Scientist: The target is a plasmid maintenance system killer protein from the Terrabacteria group, possibly a single domain of it: MAFERQAYKRLDILEAAPNKEALMQLPSNRFEALSGDRKGQYSIRINNKWRICFNWPDDSPTPFNIEIVDYH

The starting binder is a nanobody: QVQLVESGGGVVQAGGSLRLSCAASGSNVRLLTMAWYRQAPGNVRRLVAAINRSGSSTNYEDSVRGRFTISRDNAENTVSLQMNSLKPEDTAIYYCNVRFFNRITLKVTDSWGQGTQVTVSS

Here is the predicted structure of the unmutated complex.
């Protein structure tokens, strides 16, 4: 269950953020703009293996297309 | 899946108040953001208010800020929308929305209520 607890902790941080800039201000998020197949998306870190990916365009009040991915 | 039961809609005079409530039930899942959307005839569904799991972050459409208050009760898995100083422009179908994390697909999934009509007469 360690993965699940870590995932929910980071999801709580994403939910509380008023905008993507707030996510950038927390160093533990390791905020990234993604490239390649996920260009236009962003991610924040759960641990060395997993990240939360999402869309958050400037006209959206909340992030969407939120999923946890294996980041290699 | 999460099932949603909405209540509190109806017909009210301009300047009046209504309180919408939405109870989430189903599998033992941890709910994330809960929200209210509305759709007026001929328009797209738009966010009215959202509240995160802890209740520490709320977001409101500009036209309702100061008049509507979103709140949630995590023990009952309910979200409520207190609507004060209602205007005819608030007439719409109001939809409850909840997000939850699907442990199998690794995606955050939305569930929607059937909608409840709010009609504000002048």
């Amino acid at each position: 269950m360690a993965f699940e607890r870590q995932a929910y902790k980071r999801l709580d941080i994403l939910e509380a953020a008023p905008n993507k800039e707030a996510l950038m201000q927390l160093p533990s998020n390791r905020f990234e703009a993604l490239s390649g197949d996920r260009k236009g998306q962003y991610s924040i870190r759960i641990n060395n293996k997993w990240r939360i990916c999402f869309n958050w365009p400037d006209d959206s009040p909340t992030p969407f297309n939120i999923e946890i991915v294996d980041y290699h | 899946q999460v099932q949603l039961v909405e209540s509190g809609g109806g017909v009210v005079q301009a300047g009046g108040s209504l309180r919408l409530s939405c109870a989430a039930s189903g599998s033992n899942v941890r709910l994330l953001t809960m929200a209210w959307y509305r759709q007026a005839p001929g328009n797209v569904r738009r966010l009215v208010a959202a509240i995160n799991r802890s209740g520490s972050s709320t977001n409101y459409e500009d036209s309702v800020r100061g008049r509507f208050t979103i709140s949630r009760d995590n023990a009952e898995n309910t979200v409520s929308l207190q609507m004060n100083s209602l205007k005819p422009e608030d007439t719409a179908i109001y939809y409850c929305n909840v997000r939850f994390f699907n442990r199998i697909t690794l995606k955050v999934t939305d569930s929607w209520g059937q909608g409840t009509q709010v009609t504000v007469s002048s």

How does it sit?

Colleague: All structures and binding changes here are computed predictions, not measurements. Numbering runs sequentially along each chain, with no antibody scheme. The nanobody's CDR1 and CDR2 loops lie against a helical face bearing the target's Tyr8, Asp12, Glu15 and Ala16. CDR3 reaches the target's Glu4, Leu11 and Trp50, and pairs backbone to backbone with its Ile66 and Ile68.

Scientist: Taking this as the parent sequence, what about tyrosine in place of Arg53 and isoleucine in place of Leu106?

Colleague: The nanobody's Arg53, in CDR2, grazes target Asp12 and Glu15. Leu106, in CDR3, rests on target Trp50 and bonds to the Ile68 backbone. Predicted binding is essentially unchanged, so the parent stays. Ile106 keeps that bond and trades Trp50 for packing on Ile68, perhaps an even exchange, while Tyr53 only brushes Asp12.

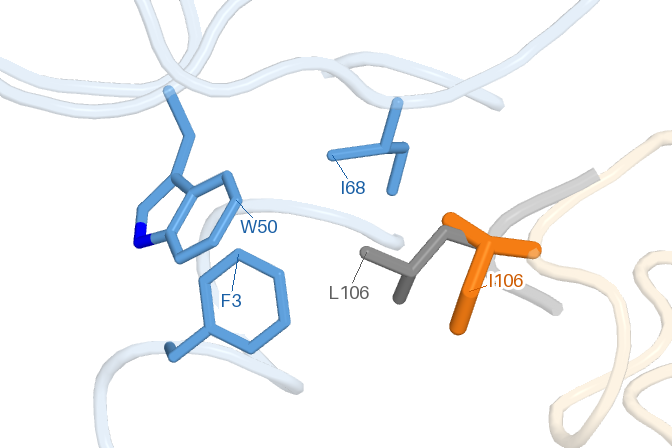
Isoleucine in place of Leu106 near target Phe3, Trp50 and Ile68, with the old side chain gray, the new orange and target residues blue. Only one of the repeated predictions is pictured each time, with dashes for its possible hydrogen bonds; a bond that most other predictions lack is treated as absent in the text.

Scientist: And phenylalanine in place of Leu106, on its own?

Colleague: Replacing that same Trp50 contact is predicted to be tolerated, without gain. The ring reaches target Trp50 and Ile68 and the backbone bond survives, suggesting room for different hydrophobic shapes.

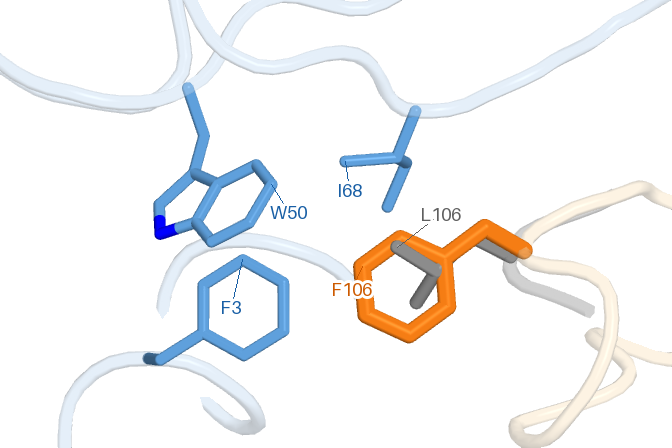
Phenylalanine in place of Leu106, near target Phe3, Trp50 and Ile68.

Scientist: What about methionine in place of Phe101 and tyrosine in place of Arg103?

Colleague: Both are in CDR3. Phe101 lies against target Tyr8, Leu11 and Ile68, and Arg103 forms a salt bridge with Glu4. Computed binding goes down. Met101 misses Ile68 and neutral Tyr103 cannot make the bridge; either loss could contribute.

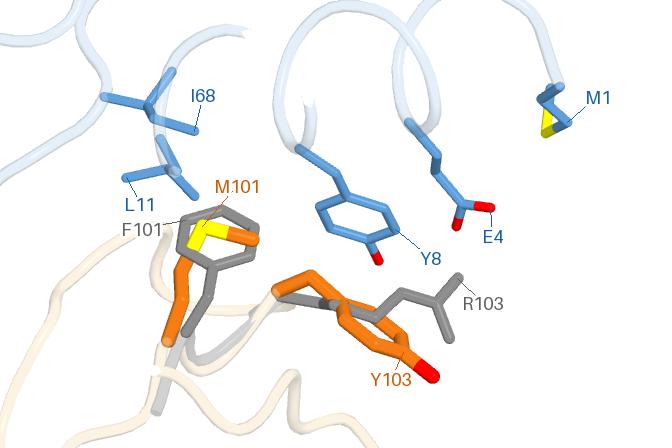
Methionine in place of Phe101 and tyrosine in place of Arg103, near target Glu4, Tyr8, Leu11 and Ile68.

Scientist: Histidine in place of Arg53?

Colleague: The arginine only skims target Asp12 and Glu15. Predicted binding is sharply reduced, and the model finds no reliable placement for the nanobody. Charge alone is a poor explanation, since the design with neutral tyrosine here holds up.

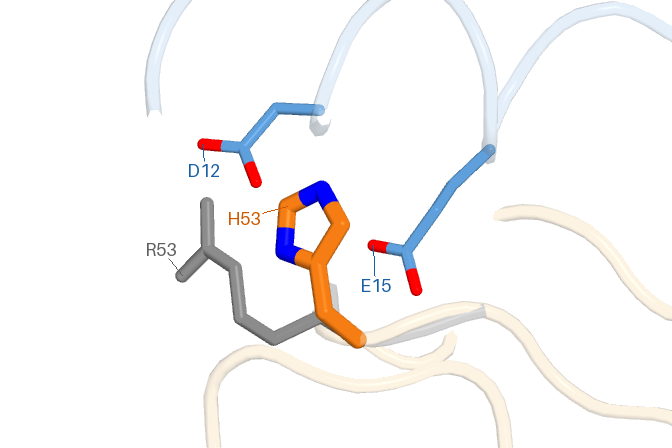
Histidine in place of Arg53, laid onto the parent's pose near target Asp12 and Glu15.

Scientist: Next, arginine in place of both Ser57 and Val108?

Colleague: Ser57, in CDR2, touches target Ala16. Val108, in CDR3, packs against Ile66 and pairs with its backbone. The design is predicted to be severely damaging, with no dependable pose. Long, charged side chains may suit these small nonpolar contacts poorly.

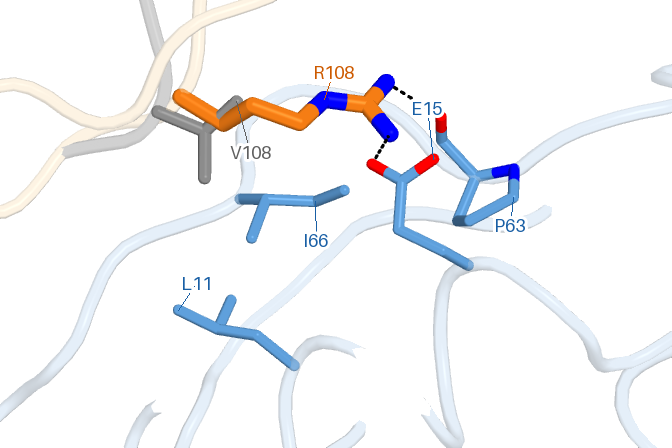
Arginine in place of Val108, near target Leu11, Glu15, Pro63 and Ile66.

Scientist: How about tyrosine in place of Leu32, glycine in place of Ser56, alanine in place of Ser57 and phenylalanine in place of Arg103?

Colleague: Leu32, in CDR1, meets target Tyr8 and Glu15, and Ser56 has no steady partner. Ser57 touches Ala16, and Arg103 bridges to Glu4. Predicted binding is reduced. Phe103 spreads over target Phe3, Glu4, Ala7 and Tyr8, but Tyr32 shifts to Leu11, Ala57 disengages and the nanobody's Phe101 loses Tyr8. The added packing apparently fails to cover the losses.

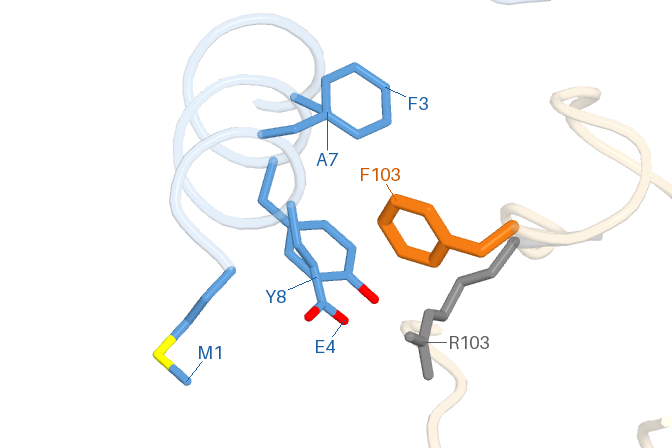
Phenylalanine in place of Arg103, near target Phe3, Glu4, Ala7 and Tyr8.

Scientist: Asparagine in place of Arg53?

Colleague: This again replaces a light contact with target Asp12 and Glu15. Computed binding goes down steeply, leaving the pose uncertain. Asparagine and histidine are shorter than arginine and tyrosine, so reach may matter, though the contacts don't explain so large a drop.

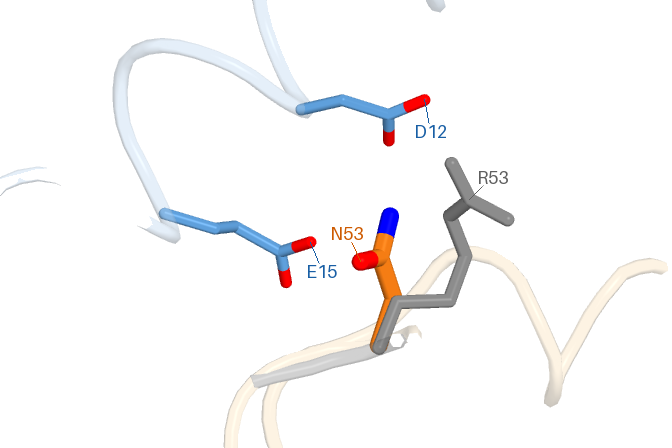
Asparagine in place of Arg53, laid onto the parent's pose near target Asp12 and Glu15.

Scientist: What of arginine in place of Leu32, leucine in place of Asn59, phenylalanine in place of Arg99 and histidine in place of Lys107?

Colleague: Leu32 meets target Tyr8 and Glu15, and Asn59 grazes Pro61. In CDR3, Arg99 bonds to the target's Pro63 backbone and Lys107 leans on Glu67. The set is predicted to be very damaging. No trustworthy complex emerges, so no one mutation can be blamed.

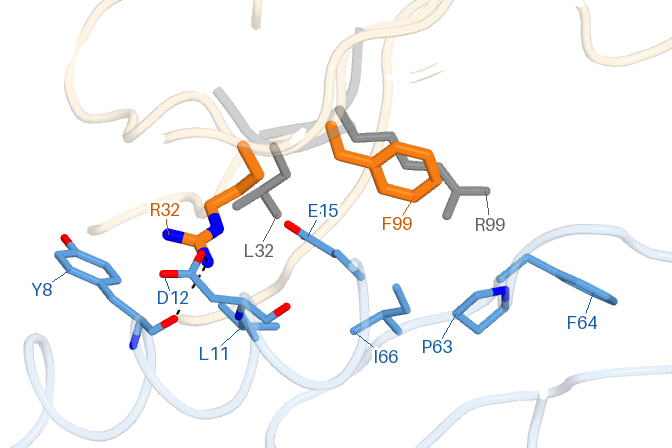
Arginine in place of Leu32 and phenylalanine in place of Arg99, near target Tyr8, Glu15, Pro63 and Ile66.

Scientist: Suppose we have methionine in place of Leu32, glycine in place of Arg103, isoleucine in place of Leu106 and serine in place of Lys107.

Colleague: The old residues contact target Tyr8 and Glu15, Glu4, Trp50 and Ile68, and Glu67, respectively. Predicted binding is about the same, so the parent stands. The Glu4 bridge, the Glu67 contact and the backbone bonds to Ile66 and Ile68 disappear. Met32 gains target Leu11 and Ile106 packs against Phe3, Trp50 and Ile68, which may compensate.

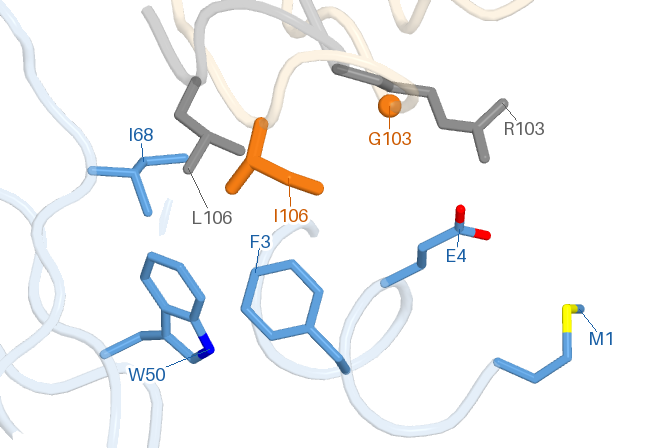
Isoleucine in place of Leu106 and glycine in place of Arg103, near target Phe3, Glu4, Trp50 and Ile68.

Scientist: Isoleucine in place of Arg30, with leucine in place of Arg103?

Colleague: Arg30, in CDR1, lies on target Tyr8 and pairs with Asp12, while Arg103 pairs with Glu4. Computed binding goes far down, and no convincing pose remains. Removing both salt bridges from this acidic face may be too much.

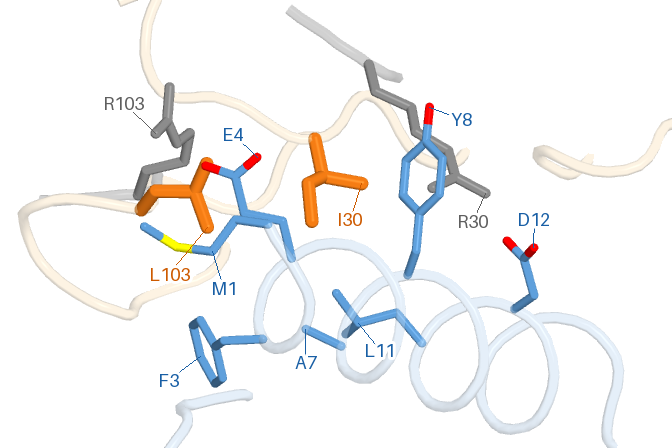
Isoleucine in place of Arg30 and leucine in place of Arg103, near target Glu4, Tyr8 and Asp12.

Scientist: Then arginine in place of Asn52, valine in place of Ser57, tyrosine in place of Phe101 and isoleucine in place of Leu106?

Colleague: In CDR2, Asn52 touches target Glu15 and Ser57 touches Ala16. Phe101 covers Tyr8, Leu11 and Ile68, and Leu106 meets Trp50 and Ile68. The combination is predicted to be damaging. Arg52 bonds to the Glu15 backbone and Tyr101 keeps its partners, but Val57 disengages, and contact with target Trp50 and Glu67 is lost. The cause is unclear.

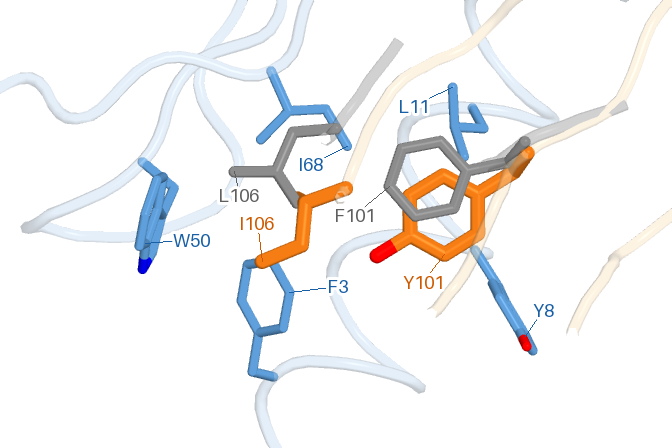
Tyrosine in place of Phe101 and isoleucine in place of Leu106, near target Tyr8, Leu11, Trp50 and Ile68.

Scientist: Asparagine in place of Leu32?

Colleague: The leucine sits against target Tyr8 and Glu15. Predicted binding is improved, and this becomes the parent sequence. Asn32 hardly reaches Glu15, and the nanobody's Arg103 packs less on Glu4, so the contacts don't account for the gain.

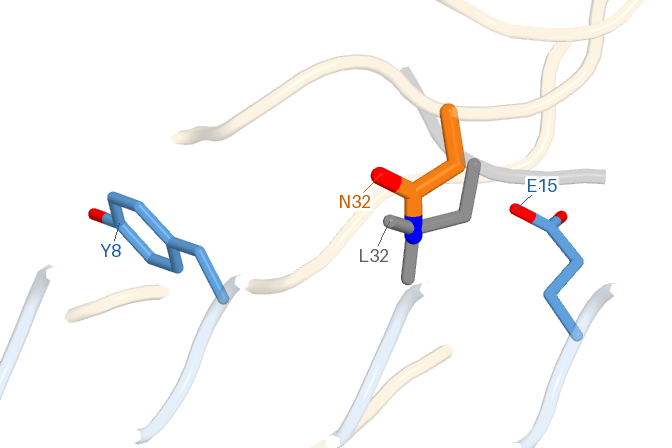
Asparagine in place of Leu32, near target Tyr8 and Glu15.

Scientist: From there, tyrosine in place of Arg30, leucine in place of both Asn32 and Phe101, and arginine in place of Lys107?

Colleague: Arg30 engages target Tyr8 and Asp12, Asn32 grazes Glu15, Phe101 covers Tyr8, Leu11 and Ile68, and Lys107 leans on Glu67. The design is predicted to be advantageous and becomes the parent, restoring Leu32. Tyr30 packs on Tyr8 and hydrogen-bonds to Asp12, and Leu101 keeps the phenylalanine's partners. Salt bridges form from Arg107 to target Glu67 and from the nanobody's Arg99 to Glu15. Better charge pairing plausibly helps, though no mutation is isolated.

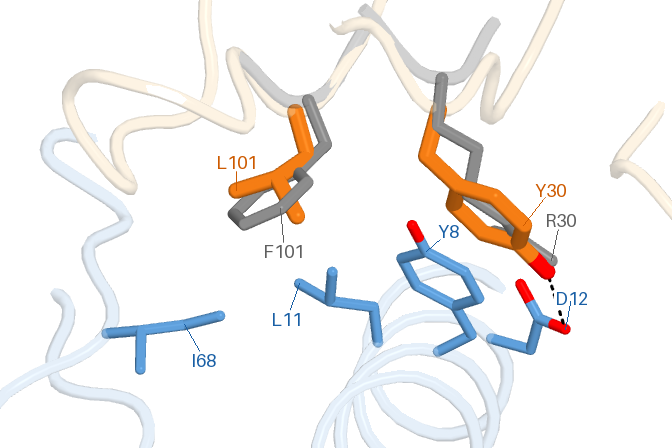
Leucine in place of Phe101 and tyrosine in place of Arg30, near target Tyr8, Leu11, Asp12 and Ile68.

Scientist: Phenylalanine in place of Asn52 and isoleucine in place of Leu101?

Colleague: Asn52 now just brushes target Ala16, and Leu101 spans Tyr8, Leu11 and Ile68. Computed binding goes down. Phe52 settles on Ala16, but Ile101 loses Tyr8, perhaps because branching nearer the backbone changes its reach.

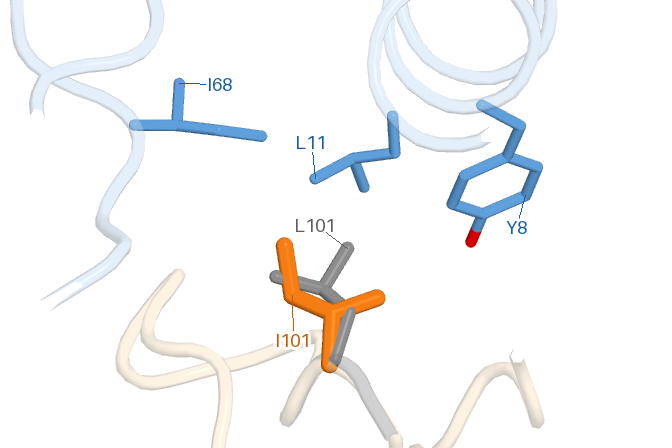
Isoleucine in place of Leu101, near target Tyr8, Leu11 and Ile68.

Scientist: What about leucine in place of Tyr30, arginine in place of Thr33, tyrosine in place of Leu101 and histidine in place of Arg107?

Colleague: Tyr30 bonds to target Asp12, and Thr33, in CDR1, bonds to Glu15. Leu101 fills the hydrophobic patch and Arg107 bridges to Glu67. Predicted binding is greatly reduced, with no credible pose. Disturbing several polar anchors together is a likely cause.

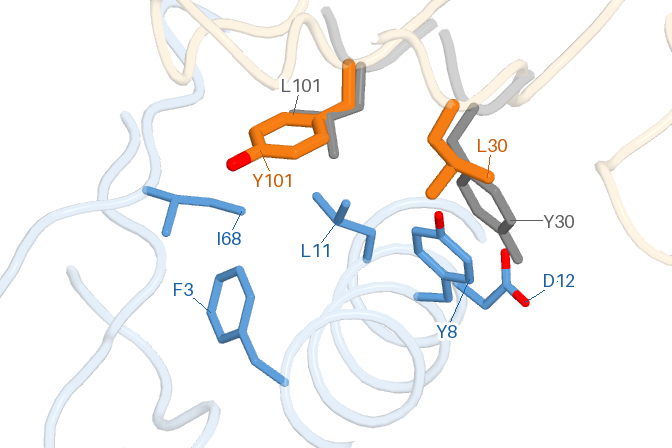
Tyrosine in place of Leu101 and leucine in place of Tyr30, near target Tyr8, Leu11, Asp12 and Ile68.

Scientist: Isoleucine in place of Thr58 and glycine in place of Thr109?

Colleague: Neither threonine, in CDR2 and CDR3 respectively, has a steady target contact. Computed binding goes up, and both mutations are carried forward. The new residues also stay clear, but the nanobody's Asn52 and Arg53 backbone now bond to target Asp12 while Tyr30 gives up that bond, and Leu32 gains Leu11. The effect is probably indirect, through loop shape.

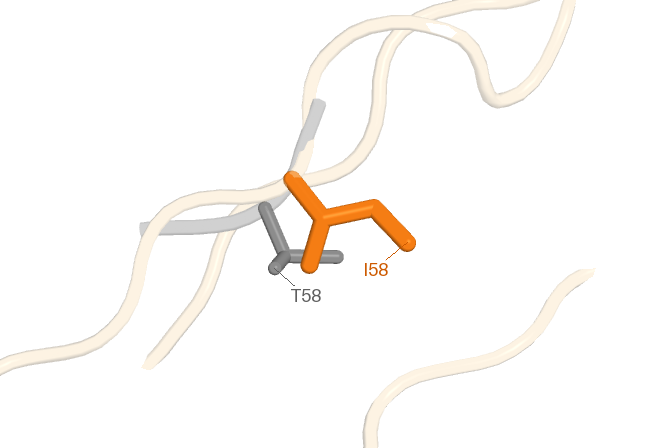
Isoleucine in place of Thr58, with no target residue close enough to draw.

Scientist: Now arginine in place of Tyr30, glycine in place of Ser54, proline in place of Arg103 and leucine in place of Arg107?

Colleague: Tyr30 rests on target Tyr8, and Ser54, in CDR2, bonds to Asp12. Arg103 engages Glu4 and Tyr8, and Arg107 pairs with Glu67. This is predicted to be strongly damaging. Arg30 finds Glu4, but Gly54 and Pro103 disengage, Leu107 cannot form a salt bridge, and CDR2's bonds to Asp12 vanish. Those polar losses probably add up.

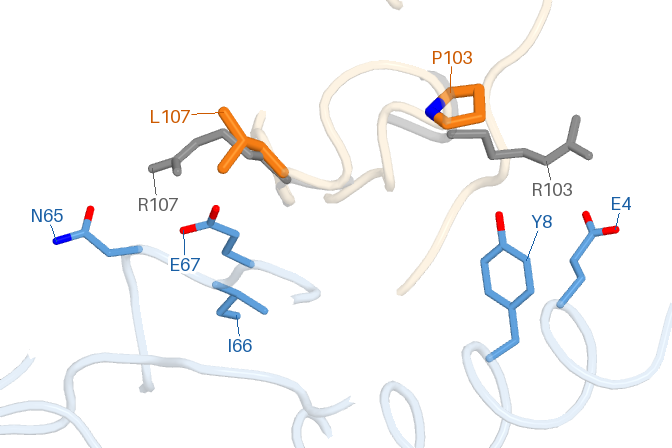
Leucine in place of Arg107 and proline in place of Arg103, near target Glu4, Tyr8 and Glu67.

Scientist: Aspartate in place of Arg99?

Colleague: Arg99 forms a salt bridge with target Glu15. Predicted binding is reduced. Asp99 still touches Glu15, but negative now faces negative, so attraction presumably becomes repulsion.

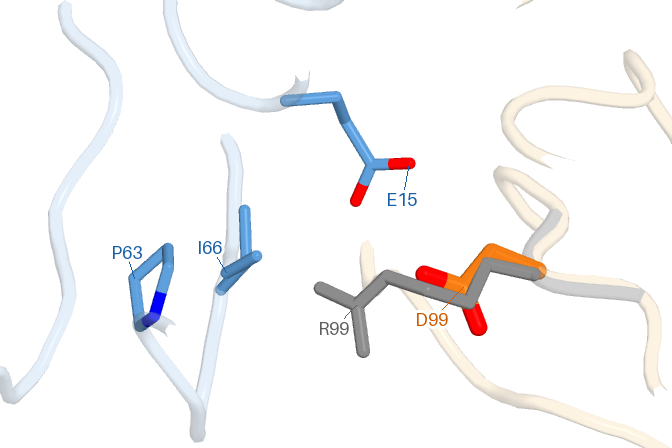
Aspartate in place of Arg99, near target Glu15, Pro63 and Ile66.

Scientist: Valine in place of Tyr30 and glutamine in place of Arg107?

Colleague: Tyr30 lies on target Tyr8, and Arg107 bridges to Glu67. Computed binding goes down a long way. Both replacements keep their neighbors, but the bridge is gone and the nanobody's Leu101 loses Tyr8. Weaker charge pairing and looser packing may both contribute.

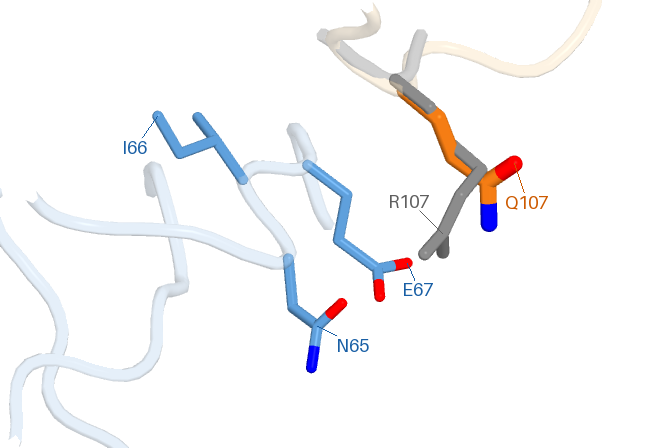
Glutamine in place of Arg107, near target Asn65, Ile66 and Glu67.

Scientist: Which design is best overall?

Colleague: The one carrying Tyr30, Ile58, Leu101, Arg107 and Gly109. Its predicted binding is far better than the starting design's, with a confidently modelled interface: QVQLVESGGGVVQAGGSLRLSCAASGSNVYLLTMAWYRQAPGNVRRLVAAINRSGSSINYEDSVRGRFTISRDNAENTVSLQMNSLKPEDTAIYYCNVRFLNRITLRVGDSWGQGTQVTVSS

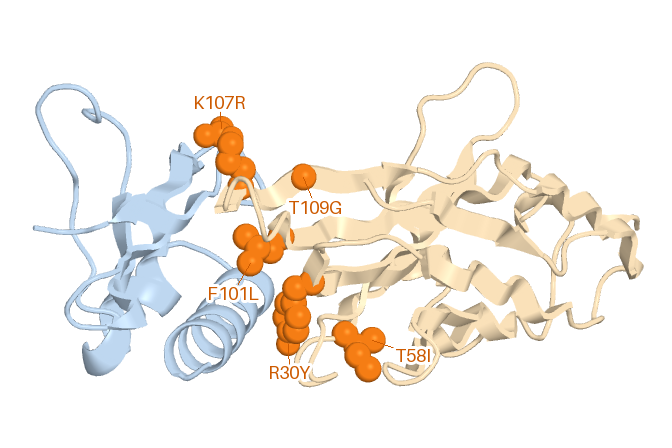
The final complex, with the target pale blue, the binder pale orange and side chains differing from the start as orange spheres.

Scientist: So what does this target want?

Colleague: The predictions favor a hydrophobic center with polar partners around it. On the nanobody, leucine or phenylalanine at 101 covers target Tyr8, Leu11 and Ile68, with Tyr30 and Leu32 alongside. Val108 and a hydrophobic residue at 106 pair with the target backbone at Ile66 and Ile68. Arginines at 99, 103 and 107 meet target Glu15, Glu4 and Glu67, although the charges at 103 and 107 are dispensable in one design. Thr33 bonds to Glu15, and positions 52 to 54 bond to Asp12.

The predictions disfavor negative charge at 99 and histidine or asparagine at 53. Designs with an aliphatic residue at 30, or with several polar anchors removed, generally fare badly too, though those mutations always come in combination.